The starting design was a nanobody (VHH) modelled against subunit F of the Na(+)-translocating NADH-quinone reductase from Flavobacteriales.

Target sequence: MSDLTTLEDNLLPVPLAEEELHRLAMNIIGKDLEKDNYEFLSINSSLEKNPQFVCTKNKQLYFIIVKAILYPENPKTFEIKNLNKILDHCTKFDAKLLCAKVGLANSDDYELPLFKNSSYIVNYDGIEKIN

Starting design: DVQLVESGGGLVQPGGSLRLSCVASGFTISDYDVGWVRQAPGKGLEWVSYIFTFGQTIYADSVEGRFAISRDNAKNTLYLQMNRLKPEDTAVYYCAKEYITFSADGDDDRDIAGQGTQVTVSS

Here is the predicted structure of the unmutated complex.
């Protein structure tokens, strides 16, 4: 009678959830903002809220929207929904709107999900000024 | 469940001072960007001042140098010290939770829950 229990369980790698991808993208952009001498006034990591960062630099208020864009989606063609409404809100505060579209991919194989603790590739052309 | 109760308004001569208070319940004010907005007769809402979670403050150009925002986290209370008041400061003043933030889909998401406090500056 064969032993049906000799198979080893494999630990399956865990794909990053949407919230984890969002926080990863925010961490990348936050470091760039810090390097560029932006002063942080607030940080908001909720997927349901904008902006992700409120900053000041040279007495100018900045609202920064961050989007994590997992391969195969192209960050260069990604459209931010309701952009005109977001711009109207920024105008109320005399704030400049910046957008960071952060492309992410698994560095070992682009066709795989991005896994927890795995190496990743960043496809990111910098922070875009919208107004 | 979120409540914001404004007080401290009144009638004052030009050049006078008032101190507004806003007692918050249902949330901890130090966890949010909180501030003051106002509505003058026949106008829409105009932001006045904000204090951010990291403690920094901003002011609208029309009030900078005259108004000072502060908070007392132990009392869960937001304040607005208004000095050198002008007739154009006449408005209903509201405290606001997260008026500076908005929903991800761009909807205008305002947390103005109080009745406000009337400030009238008149000679």
């Amino acid at each position: 009678m064969s032993d049906l229990t000799t198979l080893e369980d494999n630990l399956l790698p865990v794909p990053l959830a949407e919230e984890e991808l969002h926080r990863l993208a925010m961490n990348i952009i936050g470091k760039d903002l810090e390097k560029d001498n932006y002063e942080f006034l607030s940080i908001n990591s909720s997927l349901e809220k904008n902006p992700q960062f409120v900053c000041t630099k040279n007495k100018q208020l900045y609202f920064i929207i961050v989007k994590a864009i997992l391969y195969p989606e192209n960050p260069k063609t990604f459209e931010i929904k309701n952009l005109n409404k977001i711009l109207d809100h920024c105008t109320k505060f005399d704030a400049k709107l910046l957008c960071a579209k952060v492309g992410l991919a698994n560095s070992d194989d682009y066709e795989l999900p991005l896994f927890k603790n795995s190496s990743y590739i960043v496809n990111y052309d910098g922070i875009e000024k919208i107004n | 469940d979120v409540q914001l109760v404004e007080s401290g308004g009144g009638l004052v001569q030009p050049g006078g001072s008032l101190r507004l208070s806003c007692v918050a319940s249902g949330f901890t004010i130090s966890d949010y960007d909180v501030g003051w907005v106002r509505q003058a007769p026949g106008k829409g809402l105009e932001w006045v001042s904000y204090i951010f979670t990291f403690g920094q403050t901003i002011y609208a150009d029309s009030v900078e140098g005259r108004f000072a925002i502060s908070r007392d986290n132990a009392k869960n209370t937001l304040y607005l010290q208004m000095n050198r008041l002008k007739p154009e400061d006449t408005a209903v003043y509201y405290c606001a939770k997260e008026y500076i933030t908005f929903s991800a889909d761009g909807d205008d998401d305002r947390d103005i829950a109080g009745q406000g406090t009337q400030v009238t500056v008149s000679s």

All structures and shifts in binding were computed, and none was checked by measurement. Numbering is sequential along each chain and follows no antibody scheme.

The binder's Phe52 and Phe54 rested on the target's strands around Leu41, while its Trp47, Tyr50, Tyr99 and Ile100 gathered around Phe93 on a target helix. Its long third loop made backbone hydrogen bonds to target Glu48 and Asn50, and its acidic residues paired with target Lys49, Lys85 and Lys92.

The first change to the binder was Ile100Pro. The isoleucine had packed against target Phe63 and Phe93, with a backbone hydrogen bond to His89. The variant scored below the start and could not be placed reliably on the target. Proline probably constrained the loop and covered less of the aromatic patch.

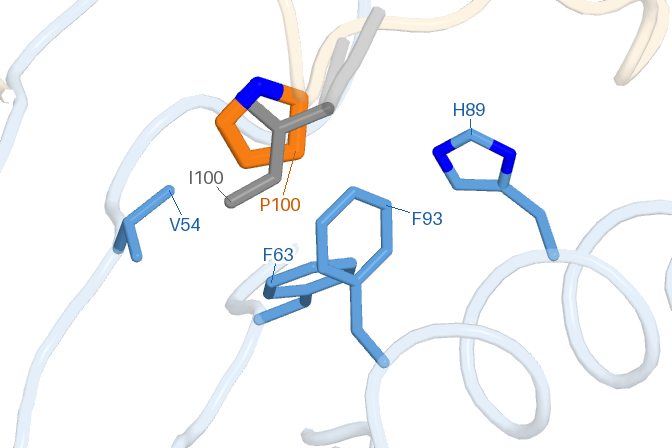
Ile100Pro beside target Phe63, His89 and Phe93, with the old side chain gray, the new one orange and target residues blue. Throughout, dashed lines are the polar contacts of just the one model drawn; the text goes by what most predictions agree on, which may be fewer bonds.

Asp33Asn and Ala104Met came together. Asp33 had hydrogen-bonded to target Ser42, and Ala104 had lain against target Glu48, bonded backbone to backbone. The pair scored far below the start, with no dependable pose. Either the lost charge or the added bulk could have been responsible.

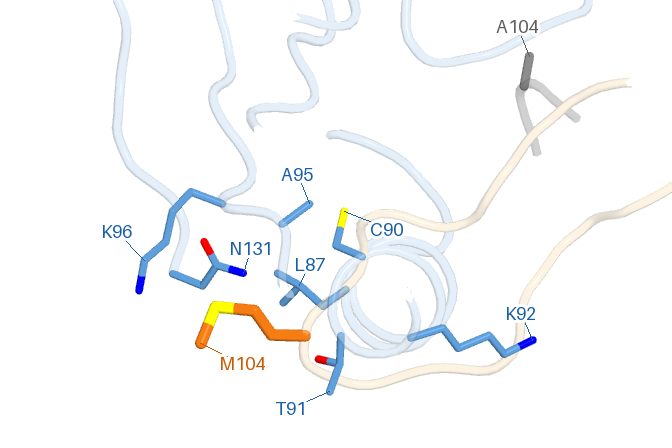
Ala104Met, laid onto the earlier design's pose, with target residues including Cys90, Thr91 and Lys92.

Phe102Ala removed a ring that touched target Asn50, Pro51, Ile86 and His89, at a position whose backbone also bonded to Asn50. It scored below the start. No convincing pose emerged, and a methyl group was likely too small to fill the space between the target's loop and helix.

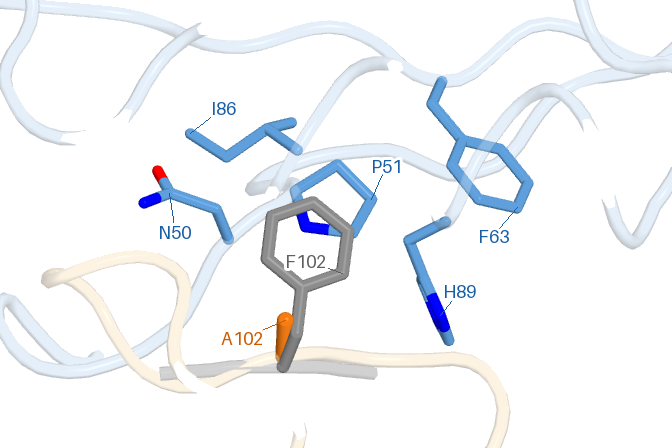
Phe102Ala among target Asn50, Pro51, Ile86 and His89.

Ile100Leu and Ala104Ser altered the binder residues lying on target Phe63 and Phe93 and on target Glu48, respectively. This variant scored about level with the start, which was retained. Leucine kept the isoleucine's contacts, suggesting that a similar hydrophobic shape sufficed, while serine lost the backbone bond and only grazed the target.

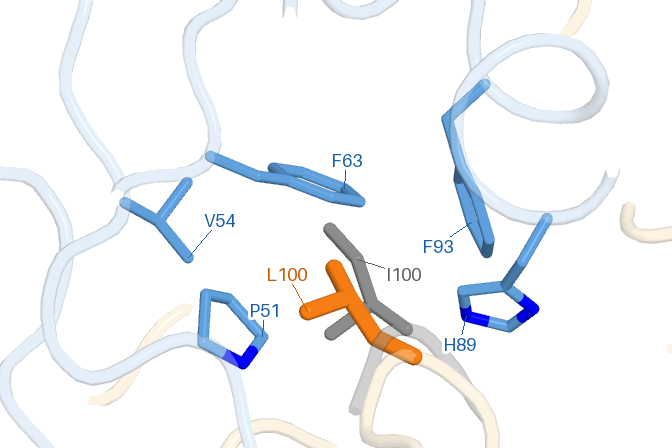
Ile100Leu with target Val54, Phe63, His89 and Phe93.

Phe102Arg put a positive charge where the ring had met target Pro51 and Ile86. The result fell below the start, and its placement was uncertain. Burying a charge against those nonpolar side chains was probably costly.

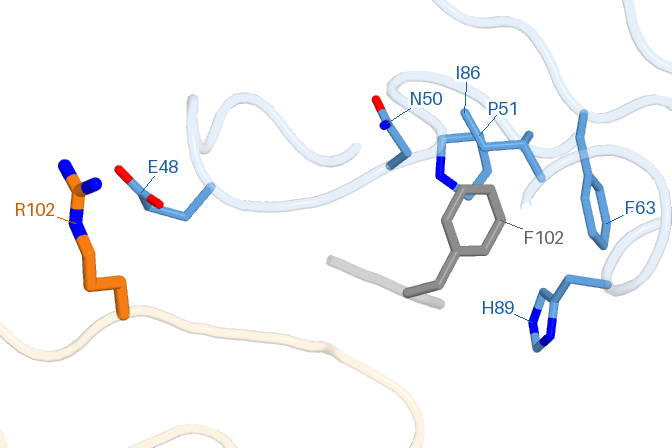
Phe102Arg, laid onto the earlier design's pose, near target Asn50, Pro51, Ile86 and His89.

Phe102Met exchanged the same ring for a flexible, nonpolar chain. It scored about even with the start and was not kept. Methionine preserved the backbone bond and the contacts with target Ile86 and His89, and touched Lys85 in place of Pro51. The site apparently needed hydrophobic bulk more than aromaticity.

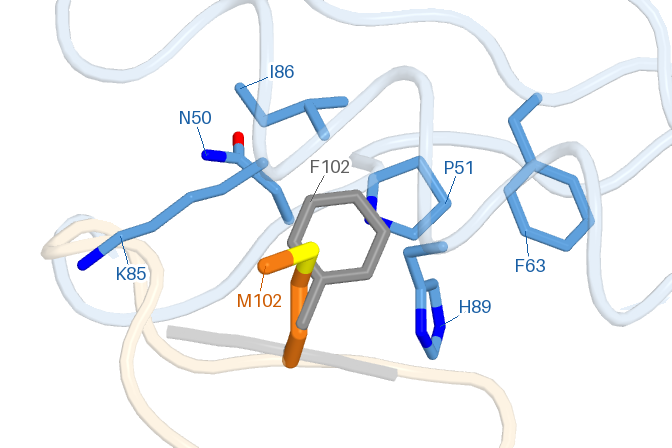
Phe102Met with target Asn50, Lys85, Ile86 and His89.

Next, Thr101Leu was paired with Phe102Ile. The threonine had only brushed the target around Asn44 and Lys49, while the phenylalanine lay between target Pro51 and Ile86. Scoring above the start, this became the best design so far. Leu101 packed against target Asn44 and Lys49, and Ile102 held target Ile86 and His89 along with the backbone bond to Asn50. Fuller packing at 101 may have helped, although neither change was tested alone.

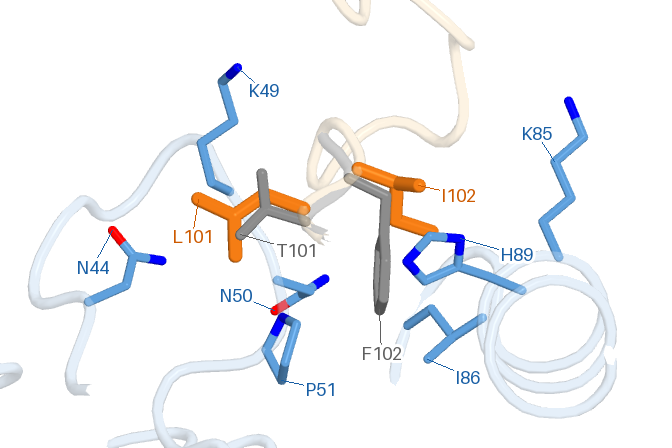
Thr101Leu and Phe102Ile with target Asn44, Lys49, Asn50, Ile86 and His89.

On that background, Ala104Asp replaced the small residue resting on target Glu48. The variant roughly tied with the best design so far, and alanine stayed. Aspartate kept the old contacts and added a salt bridge to target Lys67 and hydrogen bonds to Asn50 and Asn82. The cost of stripping water from a carboxylate may have cancelled those gains.

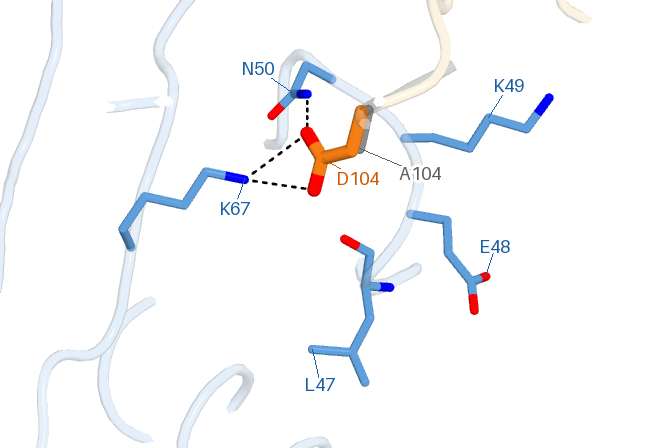
Ala104Asp near target Glu48, Asn50 and Lys67.

Phe52Trp enlarged a ring that sat on target Leu41, Ser42 and Val54. It scored below the best design so far. Tryptophan reached target Leu61 but gave up Ser42, and some contacts appeared elsewhere, so the contacts did not readily explain the drop.

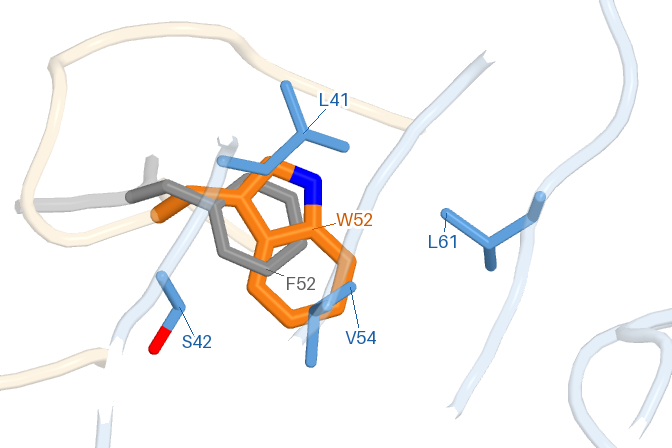
Phe52Trp with target Leu41, Ser42, Val54 and Leu61.

Phe52Arg offered the same strand patch a charged side chain in place of the ring. This variant landed far below the best design so far and had no reliable pose. Target Leu41 and Val54 presumably gave a guanidinium group nothing to replace its lost water.

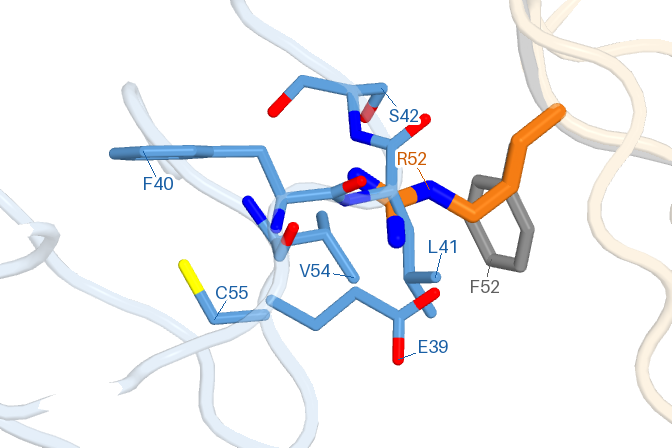
Phe52Arg, laid onto the earlier design's pose, near target Glu39, Leu41, Ser42 and Val54.

Phe54Met was combined with the reversion Leu101Thr. Phe54 had been touching target Leu41 and Ile43, and Leu101 target Asn44 and Lys49. Together they scored below the best design so far. Methionine found no lasting contact, and threonine leaned on target Asn50 instead. Losing the leucine's packing was a plausible cause, but the two effects could not be separated.

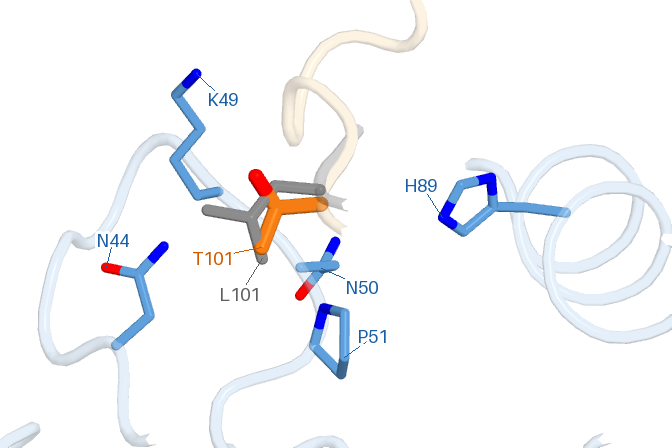
Leu101Thr with target Asn44, Lys49 and Asn50.

Asp105Glu lengthened a residue whose backbone hydrogen-bonded to target Asn82. It came in below the best design so far. Glutamate kept both that bond and the charge, leaving no evident reason in the contacts.

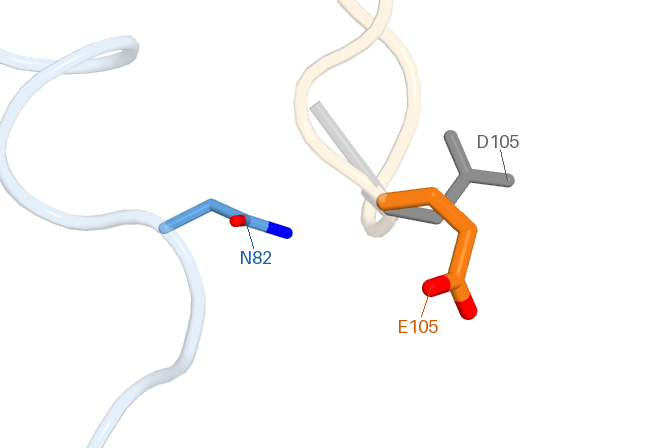
Asp105Glu beside target Asn82.

Ile102Gln placed an amide where isoleucine had packed against target Ile86 and His89. The variant scored far below the best design so far, without a trustworthy pose. Since the similarly sized methionine had been tolerated here, polarity was the likelier problem.

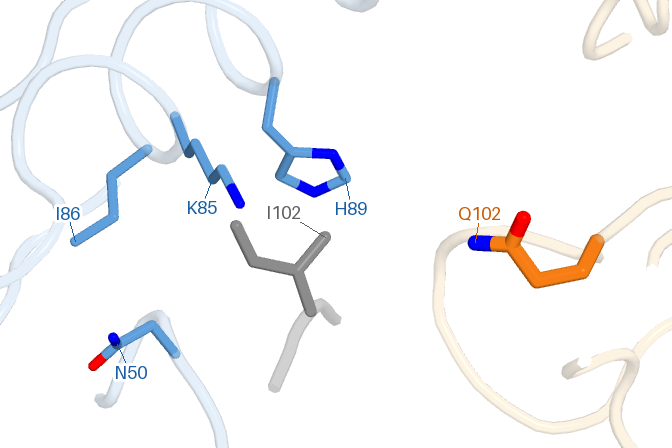
Ile102Gln, laid onto the earlier design's pose, with target Asn50, Lys85, Ile86 and His89.

Phe54Arg replaced the ring lying on target Leu41 and Ile43. It scored above the best design so far and was carried forward. Arginine only skimmed target Phe40, while binder Ile58 gained contact with target Leu61. A small resettling of the binder, or distant attraction to target Glu39, might have contributed, though no salt bridge appeared.

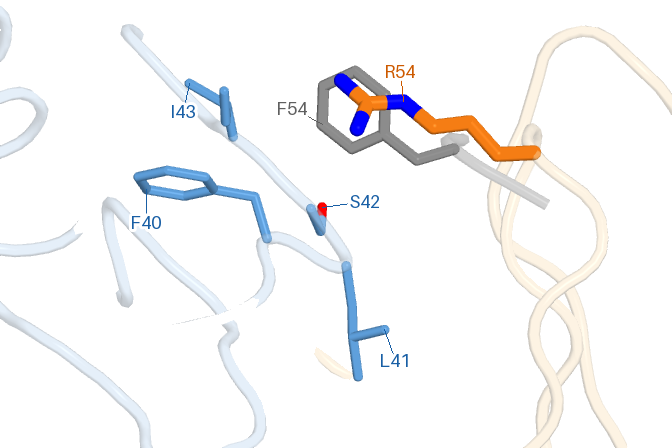
Phe54Arg with target Phe40, Leu41, Ser42 and Ile43.

Arg110Ile removed a side chain that hydrogen-bonded to target His89 and sat near the positive charge of target Lys92. This variant scored above the best design so far and was kept. Isoleucine made no persistent contact, but binder Asp108 regained its salt bridge to target Lys92, and binder Gln56 its hydrogen bond to target Glu39. Relief of charge repulsion probably outweighed the lost bond.

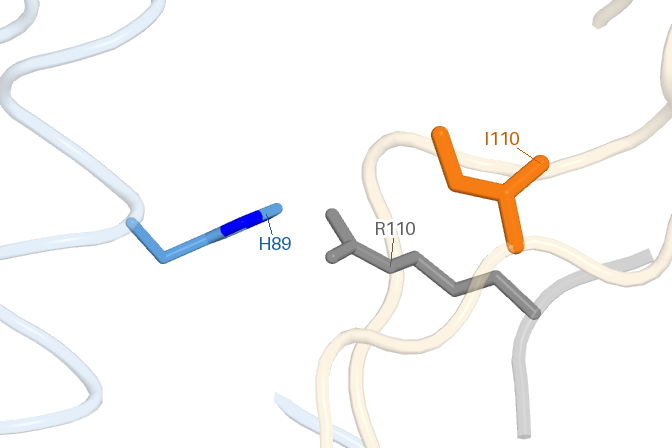
Arg110Ile beside target His89.

The best design overall carried Phe54Arg, Thr101Leu, Phe102Ile and Arg110Ile. It scored far above the start, with a confidently predicted interface.

Final design: DVQLVESGGGLVQPGGSLRLSCVASGFTISDYDVGWVRQAPGKGLEWVSYIFTRGQTIYADSVEGRFAISRDNAKNTLYLQMNRLKPEDTAVYYCAKEYILISADGDDDIDIAGQGTQVTVSS

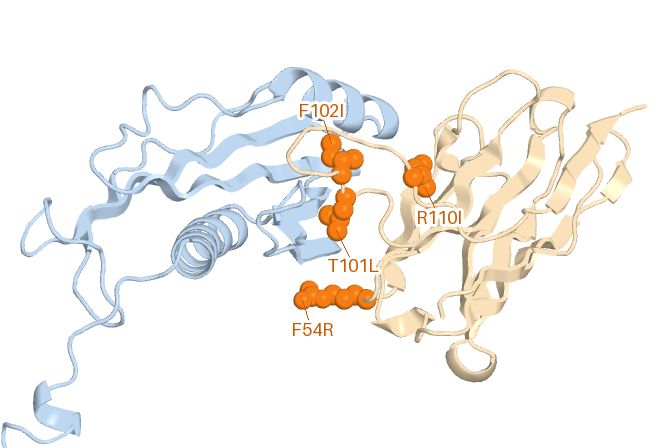
The final complex, with the target pale blue, the binder pale orange and the side chains that differ from the start as orange spheres.

For this target, the predictions favored well-fitted hydrophobic side chains at the core of the binder's interface. That meant phenylalanine at 52 against target Leu41 and Val54, isoleucine or leucine at 100 against target Phe63 and Phe93, and isoleucine, phenylalanine or methionine at 102 against target Ile86 and His89. Leucine at 101 seemed useful, though it was never isolated. Backbone bonds to target Glu48 and Asn50 and the binder's aspartates at 33, 105 and 108 surrounded this core.

At the edges, the predictions preferred arginine to phenylalanine at binder position 54 and an uncharged residue at 110, near target Lys92, while extra polar contacts at 104 brought no gain. They argued against proline at 100, small, polar or charged residues at 102, tryptophan or arginine at 52, glutamate at 105, and the pairing of Asn33 with Met104.